# Side-chain replacements in a nanobody against a Ner DNA-binding protein

The target is a Ner winged helix-turn-helix DNA-binding domain-containing protein from Pseudomonadota. The modelled site spans a helical surface and neighbouring loops, where hydrophobic side chains lie among polar and charged ones.

Target sequence: MKNTREDWHPADIIAAIRKKGSTLTALSRDSGLGASTLSNTLSRRWPKGELIIATMIGVPAWEIWPSRYYNANGELVVPKLRPPKAEA

Starting nanobody (VHH): EVQLLESGGGEVQPGGSLRLSCAASGFTVKDFLMSWYRQAPGKQREWVSTIFIGGKLKYAESVKGRFTISRDNAKNTLYLQMSSLRAEDTAVYYCAAANLGRDTYYPYDYWGQGTLVTVKP

The predicted pose of the binder on its target:
Amino acid sequence: MKNTREDWHPADIIAAIRKKGSTLTALSRDSGLGASTLSNTLSRRWPKGELIIATMIGVPAWEIWPSRYYNANGELVVPKLRPPKAEA
Amino acid sequence: EVQLLESGGGEVQPGGSLRLSCAASGFTVKDFLMSWYRQAPGKQREWVSTIFIGGKLKYAESVKGRFTISRDNAKNTLYLQMSSLRAEDTAVYYCAAANLGRDTYYPYDYWGQGTLVTVKP
Repeated sequence: MKNTREDWHPADIIAAIRKKGSTLTALSRDSGLGASTLSNTLSRRWPKGELIIATMIGVPAWEIWPSRYYNANGELVVPKLRPPKAEA
Repeated sequence: EVQLLESGGGEVQPGGSLRLSCAASGFTVKDFLMSWYRQAPGKQREWVSTIFIGGKLKYAESVKGRFTISRDNAKNTLYLQMSSLRAEDTAVYYCAAANLGRDTYYPYDYWGQGTLVTVKP
């Protein structure tokens, strides 16, 4: 069973942001960060930077960076978007 | 202590309008990335809308043109104005906040308890 997934190339991430009408620099500023700060997401795991970029592009962060979100067993390990407890 | 409290949910006819509120305490909404999510019965939680710190707005395609996210910094409150409501909009709606200055395992730091929106035929 093939369970290897490849992260998007940084150029593809940048292009996807531009197709949504923004740029990495503009998105960084619109997020209250320094102009170059969000680009750190391209080189290292940073769940909040990943949230920002994934939200702009409109796909889940684990689609963009599978290596950051899948464990050695091929299981998806997302940071919890924990809902409030279900009603009893 | 940080709290997010959603309100404004209820029952509405198709084509109707509701405004959801998310009152925040313990932090300033303008300094956080703020989002709305929803969860329909039997489905996974779904992203609805985000307002970025700088004010840029993003919407899920399914709600674009019908929902408007906004914030009132004086009241420290996030809003979701919903119009042209449809049966498929029925869900529990949650607000969420991310402190982008914190490097934590979870992208969102805080979640509300949810408010139910029901669109009846």

Residues are numbered sequentially along each chain, not by an antibody scheme. Every structure and change in binding described here is computed, not measured. Each mutant is compared with the parent, the best design so far, and its replacements are carried forward only if it ranks higher.

## Thr50→Met

Thr50, in the binder's CDR2, rests against target Thr55. Does Thr50→Met improve or worsen binding?

Neither; it is predicted to be neutral. Methionine keeps that contact and reaches target Leu51, while binder Asp103 gains a salt bridge to target Arg44. The added contacts bring no evident benefit.

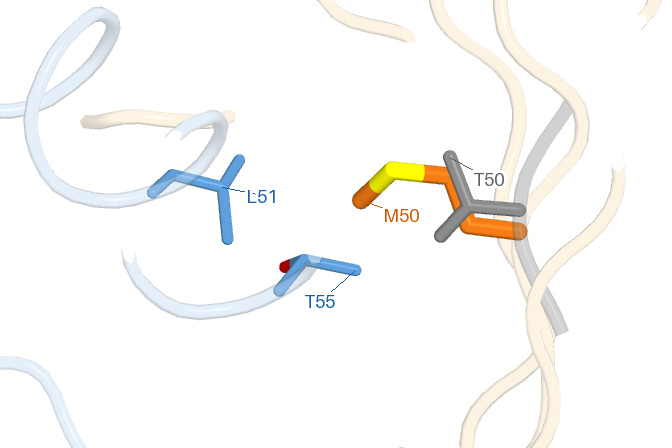
Thr50→Met is shown with the old side chain in gray, the new one in orange, and target Leu51 and Thr55 in blue. Here and below, any dashes link polar atoms that lie close in one sampled model; only those that persist from model to model count as bonds in the text.

## Ala98→Met/Asp109→Gln

In CDR3, Ala98 grazes target Leu51 and Asp109 forms a salt bridge with target Lys48. Is this mutant better than the parent, worse, or the same?

Worse, by prediction. It cannot be placed reliably on the target, so its contacts are unknown. Losing the negative charge or crowding in a methionine could each be responsible.

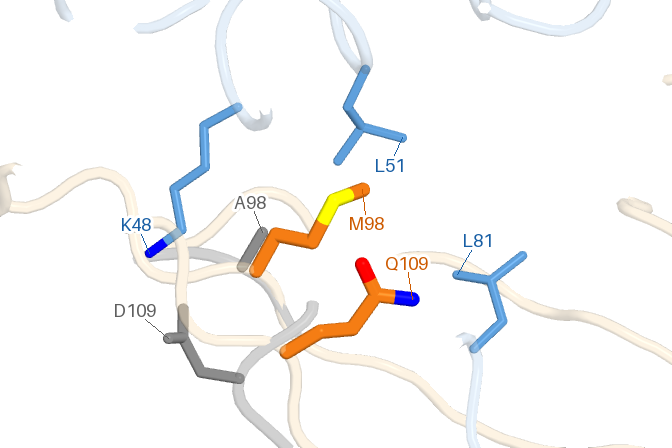
Ala98→Met/Asp109→Gln is overlaid on the parent's pose, near target Lys48, Leu51 and Leu81.

## Tyr106→Phe

Tyr106 of CDR3 lies against target Lys80. Can Tyr106→Phe be regarded as beneficial?

No, it is computed to be inconsequential. Phenylalanine makes the same contact, suggesting that the tyrosine hydroxyl contributes little.

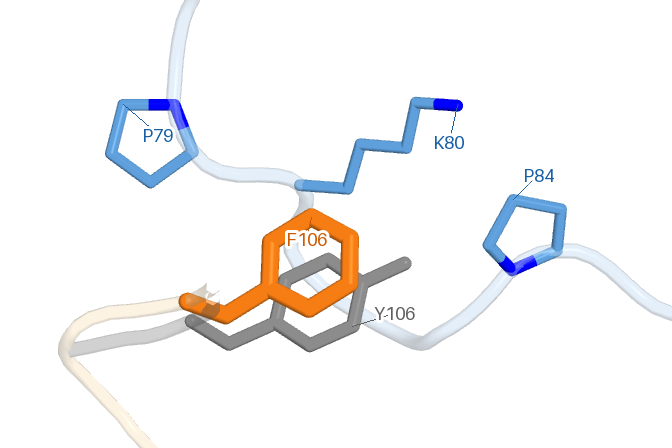
Tyr106→Phe appears with target Pro79, Lys80 and Pro84.

## Thr104→Lys/Tyr105→Val

In CDR3, Thr104 brushes target Pro47 and Lys48, and Tyr105 leans on target Pro79. With both replacements, would binding get stronger?

No, predicted binding stays about the same. Neither new residue holds a steady contact, and binder Arg102 loses its backbone hydrogen bond to target Lys48. These interactions appear dispensable in this parent.

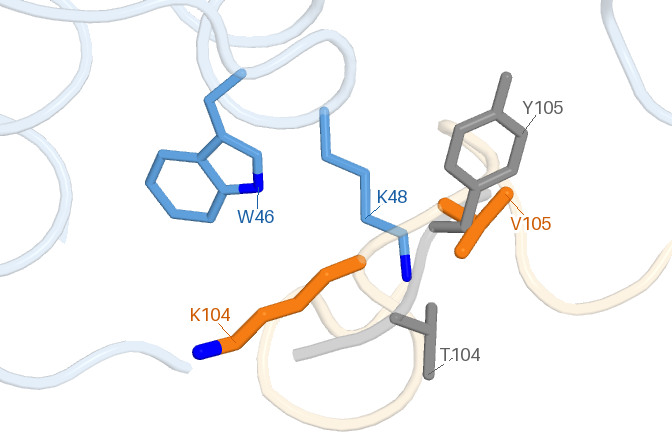
Thr104→Lys/Tyr105→Val is shown near target Trp46 and Lys48, with the parent overlaid on the mutant's pose.

## Lys58→Arg

Lys58 of CDR2 contacts target Met56. How does Lys58→Arg affect the thermodynamic favourability of binding?

Predicted favourability goes up, and this mutant becomes the parent. Arginine keeps the contact, hydrogen-bonds to the backbone of target Met56, and lies against target Lys20 despite their like charges. Elsewhere, binder Phe52 and Ile53 settle against target Asp30, and binder Arg45 meets target Pro84. Arginine's broad, hydrogen-donating tip probably suits the exposed target backbone well enough to offset any repulsion.

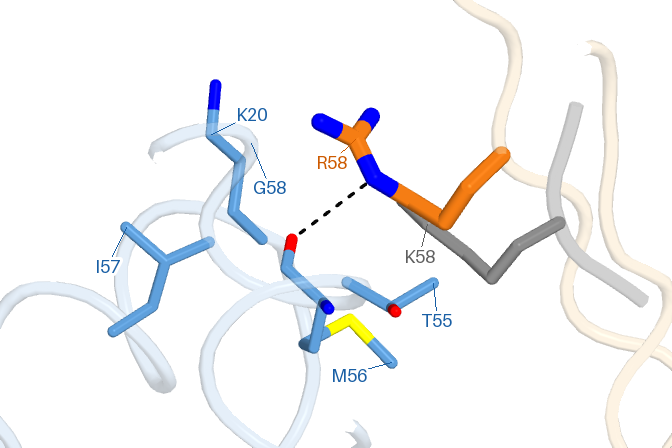
Lys58→Arg appears with target Lys20 and the stretch from Thr55 to Gly58.

## Ile53→Asn

Ile53 of CDR2 touches target Asp30 and Ser31, and shares a backbone-to-backbone hydrogen bond with that aspartate. Does Ile53→Asn improve or worsen binding?

It worsens predicted binding. Asparagine retains only the Ser31 contact, and binder Phe52 and Gly54 also lose interactions with target Asp30. A nonpolar side chain may suit this spot better, since an amide is costly to remove from water without a hydrogen-bond partner.

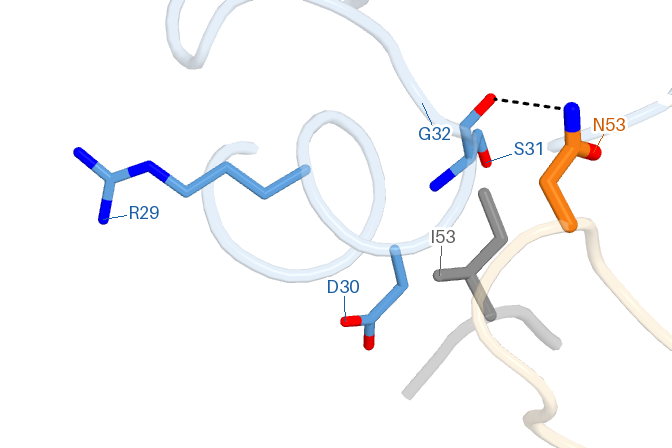
Ile53→Asn is shown beside target Arg29, Asp30, Ser31 and Gly32.

## Ile53→Pro

The parent still has Ile53 against target Asp30 and Ser31. Is the Ile53→Pro mutant better, worse, or the same?

Better, by prediction, and it becomes the parent. Proline touches target Ser31 but gives up the hydrogen bond to Asp30, and the pose shifts. Binder Gly54 now bonds backbone to backbone with target Asp30, binder Phe52 trades target Asp30 for Ile52, and binder Arg58 hydrogen-bonds to the backbone of target Thr55. The nonpolar ring restricts the backbone and may hold CDR2 in a shape that serves its neighbours.

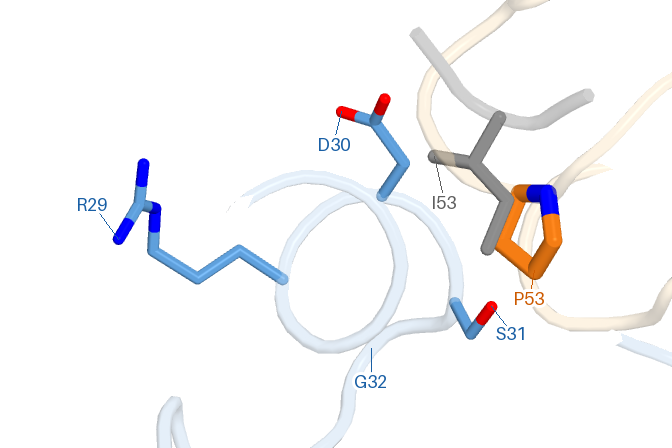
Ile53→Pro is shown beside target Arg29, Asp30, Ser31 and Gly32.

## Pro53→Arg

Binder Pro53 sits against target Ser31. Can Pro53→Arg be considered beneficial?

No, it is predicted to be detrimental. Arginine still touches that serine, but binder Arg58 loses its bond to target Thr55, and binder Leu100 leaves target Lys48. A flexible, charged residue probably supports the loop's shape less well than proline.

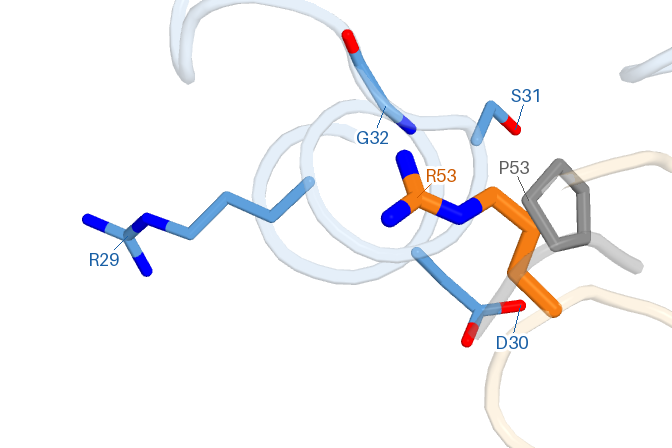
Pro53→Arg appears with the target segment from Arg29 to Gly32.

## Asn99→Trp/Thr104→Met

In the parent's CDR3, Thr104 and the backbone of Asn99 both hydrogen-bond to target Lys48. Would these replacements strengthen binding?

No, it is predicted to weaken greatly. Tryptophan keeps the backbone bond, but methionine merely touches the lysine, and binder Arg102 loses its own bond to it. Poorer polar surroundings for the lysine, or the added bulk, could explain this; the replacements' effects cannot be separated.

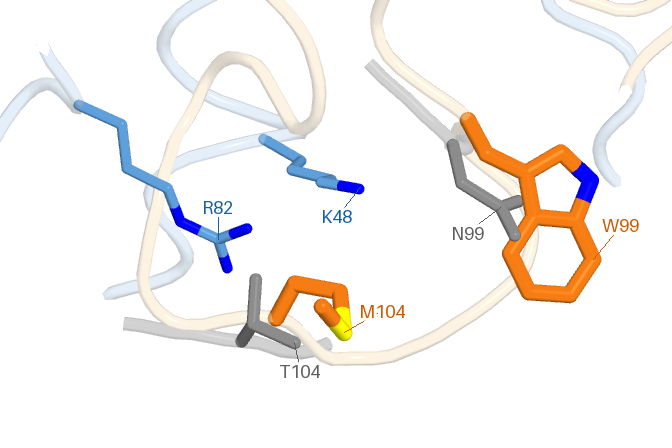
Asn99→Trp/Thr104→Met is shown with target Lys48 and Arg82.

## Asp103→Ile/Asp109→Glu

In CDR3, Asp103 forms a salt bridge with target Arg44 and touches target Trp46, while Asp109 pairs with target Lys48. How do these replacements affect the favourability of binding?

It drops sharply in the prediction, and no reliable pose emerges. Isoleucine removes a charge, whereas glutamate keeps one on a longer arm. Either could upset pairing with the target's basic residues.

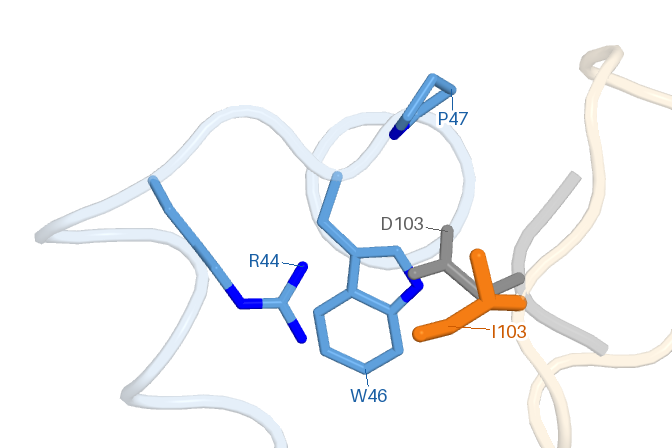
Asp103→Ile is overlaid on the parent's pose, beside target Arg44, Trp46 and Pro47.

## Tyr108→Ile

Tyr108 of CDR3 rests on target Leu51. Does Tyr108→Ile help or harm binding?

Neither; the prediction is neutral. Isoleucine only skims the leucine, so close aromatic contact seems unnecessary here.

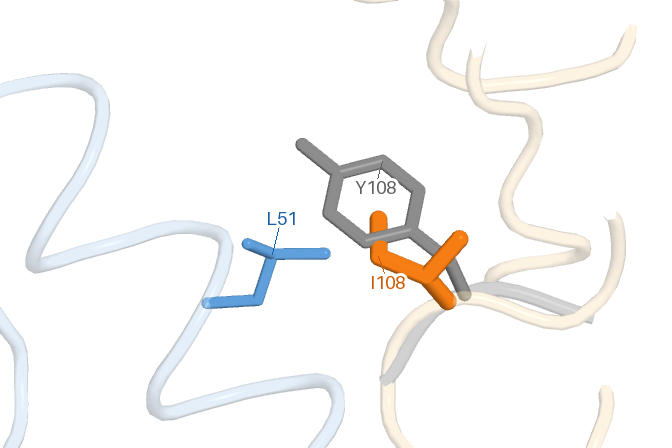
Tyr108→Ile appears next to target Leu51.

## Leu33→Val

The binder's Leu33, in CDR1, lightly touches target Leu51 and Ile52. Is Leu33→Val better than the parent, worse, or the same?

Far worse, by prediction. Valine makes no lasting target contact, and binder Phe52 loses touch with target Ile52. So large an effect from so light a contact suggests that leucine's shape supports the surrounding binding loops.

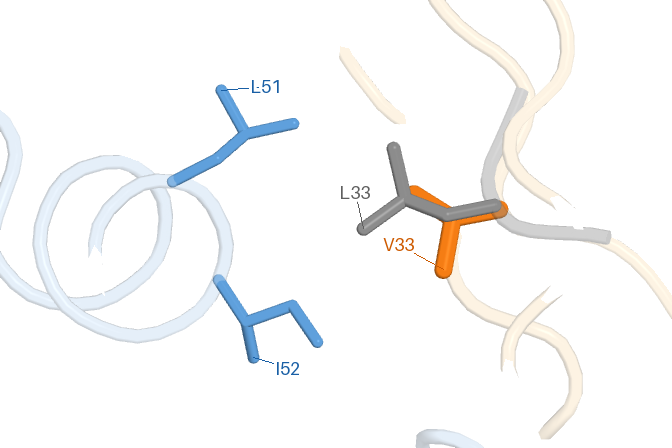
Binder Leu33→Val is shown with target Leu51 and Ile52.

## Tyr106→Asp

Binder Tyr106 now lies along target Pro79 and Lys80. Does Tyr106→Asp count as beneficial?

No, it makes little predicted difference. Aspartate just brushes target Lys48 and Pro79, and binder Arg102 loses its backbone bond to that lysine. Even the aromatic ring appears optional at this position.

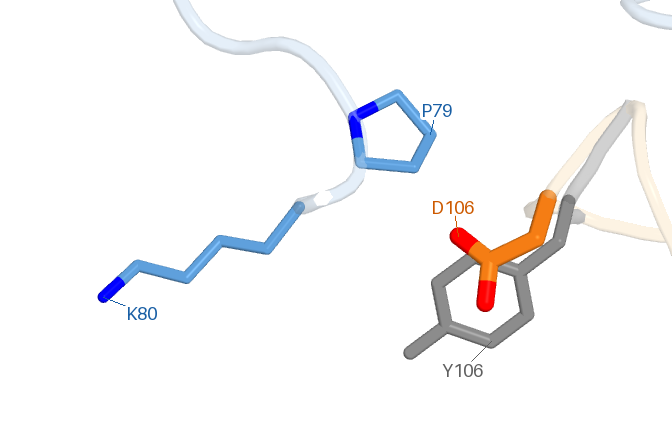
Tyr106→Asp appears beside target Pro79 and Lys80.

## Leu33→Ile

Binder Leu33 remains at the edge of contact with target Leu51 and Ile52. If it were isoleucine, would binding get stronger?

No, computed binding becomes much weaker. Isoleucine actually sits closer against target Ile52, but binder Arg58 loses its bond to target Thr55, and binder Pro107 leaves target Pro47 and Pro79. Both isoleucine and valine branch next to the backbone, which may fit poorly among neighbouring binder residues.

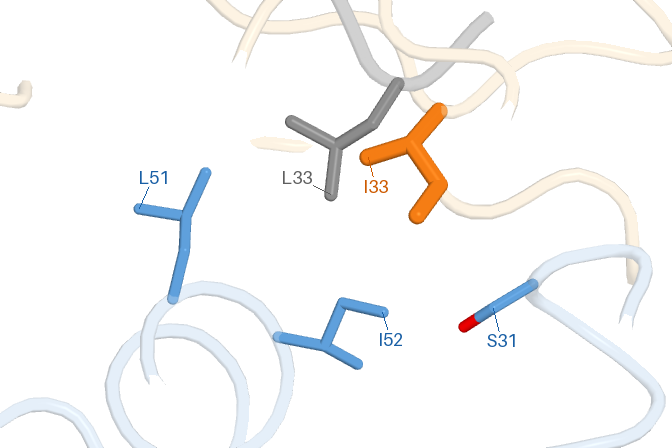
Binder Leu33→Ile is shown with target Ser31, Leu51 and Ile52.

## Arg58→Tyr

Binder Arg58, near target Lys20, touches target Met56 and hydrogen-bonds to the target backbone at Thr55 and Met56. What does Arg58→Tyr do to the favourability of binding?

Predicted favourability goes down. Tyrosine lies against Thr55 and Met56 but bonds to neither, and binder Lys56 moves from target Met56 to Asp30. The hydrogen bonds seem to matter more than relief from the nearby positive charge.

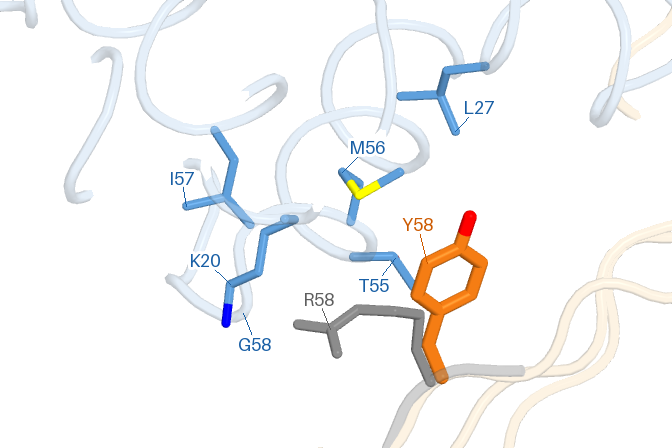
Arg58→Tyr appears among target residues including Lys20, Leu27, Thr55 and Met56.

## Pro107→Leu

Pro107 of CDR3 nestles against target Pro47, Leu51 and Pro79. Does Pro107→Leu improve or worsen binding?

Neither, according to the prediction. Leucine keeps the Pro47 and Leu51 contacts. Target Lys48 loses its bonds to the backbones of binder Asn99 and Arg102 but finds that of binder Tyr106, so the loop seems able to adjust around another nonpolar residue.

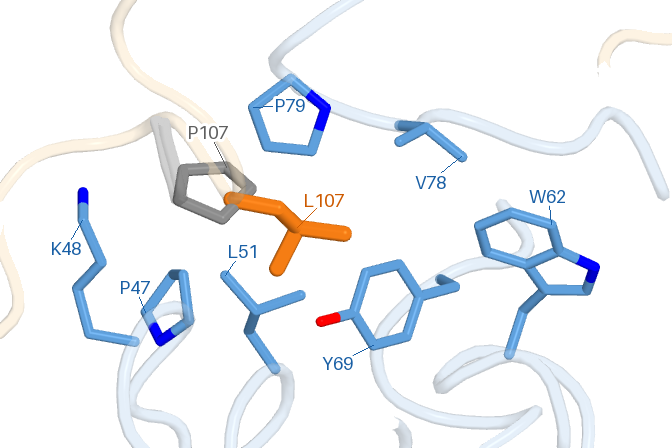
Pro107→Leu is shown among target residues including Pro47, Lys48, Leu51 and Pro79.

## Phe52→Gln/Tyr106→Thr

Phe52 of CDR2 presses against target Leu27, Ile52 and Thr55, while binder Tyr106 touches target Pro79 and Lys80. Is this mutant better, worse, or the same?

It is predicted to be far worse. Glutamine exchanges the ring's contacts for a hydrogen bond to target Ser31, and threonine keeps only target Lys80. Binder Pro53, Arg58 and Asn99 also lose interactions. Uncovering the hydrophobic patch is a plausible cause, given the tolerance at position 106, but neither replacement is tested alone.

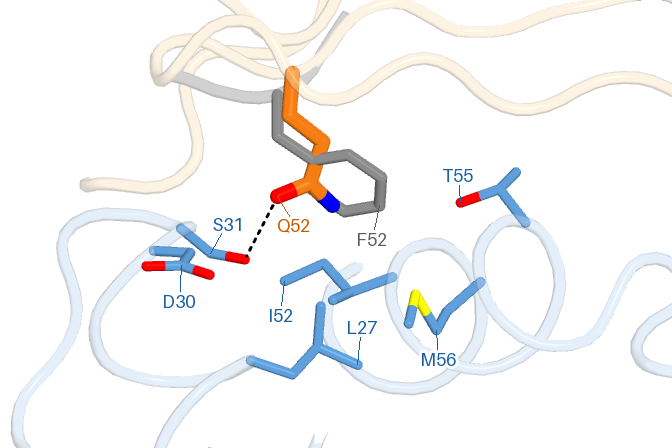
Phe52→Gln appears with target residues including Leu27, Ser31, Ile52 and Thr55.

## Gly54→Ser/Tyr105→Gly

Gly54 of CDR2 bonds backbone to backbone with target Asp30, and Tyr105 of CDR3 touches target Pro79. Can these replacements be regarded as beneficial?

Yes, they are predicted to be beneficial, and both enter the parent. Serine keeps the backbone bond and settles against target Asp30, adding hydrogen bonds to its side chain and backbone. Binder Phe52 and Lys56 also meet that aspartate, while the new glycine only grazes target Pro47. A small hydroxyl suits a carboxylate, but a freer CDR3 could also contribute, so the gain belongs to the pair.

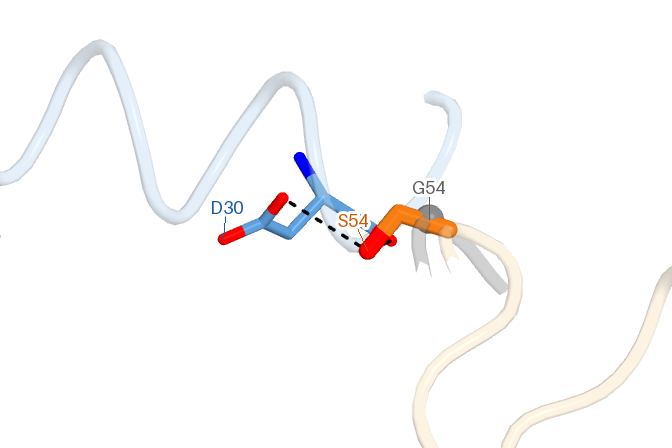
Gly54→Ser is shown beside target Asp30.

## Leu100→Asn

Leu100 of CDR3 fits among target Ser31, Lys48 and Ile52. With Leu100→Asn, would binding get stronger?

No, it is expected to weaken instead. Asparagine turns to target Gly32 and Leu33, hydrogen-bonding to the glycine's backbone. Target Lys48 loses bonds to binder Thr104 and Tyr106, though it gains binder Asn99 as a partner. The new polar contacts probably cannot make up for leucine's hydrophobic fit.

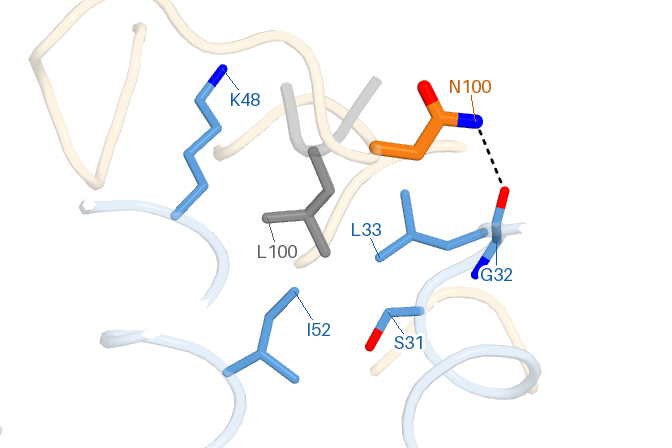
Leu100→Asn appears with target Ser31, Gly32, Leu33, Lys48 and Ile52.

## The resulting design and the target's preferences

The highest-ranked design carries Ile53→Pro/Gly54→Ser/Lys58→Arg/Tyr105→Gly. Its predicted binding is far better than that of the starting nanobody, and its interface is modelled with confidence.

Final sequence: EVQLLESGGGEVQPGGSLRLSCAASGFTVKDFLMSWYRQAPGKQREWVSTIFPSGKLRYAESVKGRFTISRDNAKNTLYLQMSSLRAEDTAVYYCAAANLGRDTGYPYDYWGQGTLVTVKP

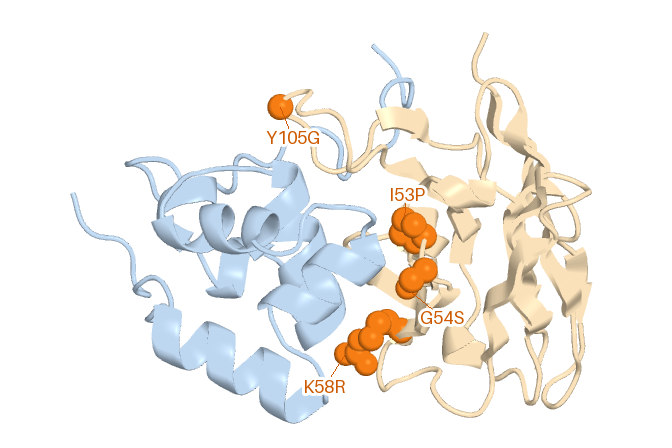
The whole final complex shows the target in pale blue and the binder in pale orange, with side chains that differ from the start as orange spheres.

In CDR2, the predictions favor a rigid proline at 53 beside target Ser31, and an arginine at 58 that hydrogen-bonds to the target backbone at Thr55 and Met56. Paired replacements suggest, less firmly, a hydrophobic ring at 52 over target Leu27 and Thr55, and a small hydrogen-bond donor at 54 facing target Asp30.

In CDR3, they favor leucine at 100 against target Ile52 and, again from paired replacements, polar partners for target Lys48, including binder Thr104 and Asp109. Framework Trp47 covers target Thr55, and framework Arg45 and Trp111 meet target Leu81, though these positions are untested. Binder positions 50 and 105 to 108 appear more forgiving.

The predictions argue against valine or isoleucine in place of binder Leu33, asparagine or arginine at 53, tyrosine at 58 and asparagine at 100. They also counsel caution in disturbing the CDR3 aspartates or crowding target Lys48 with bulky side chains.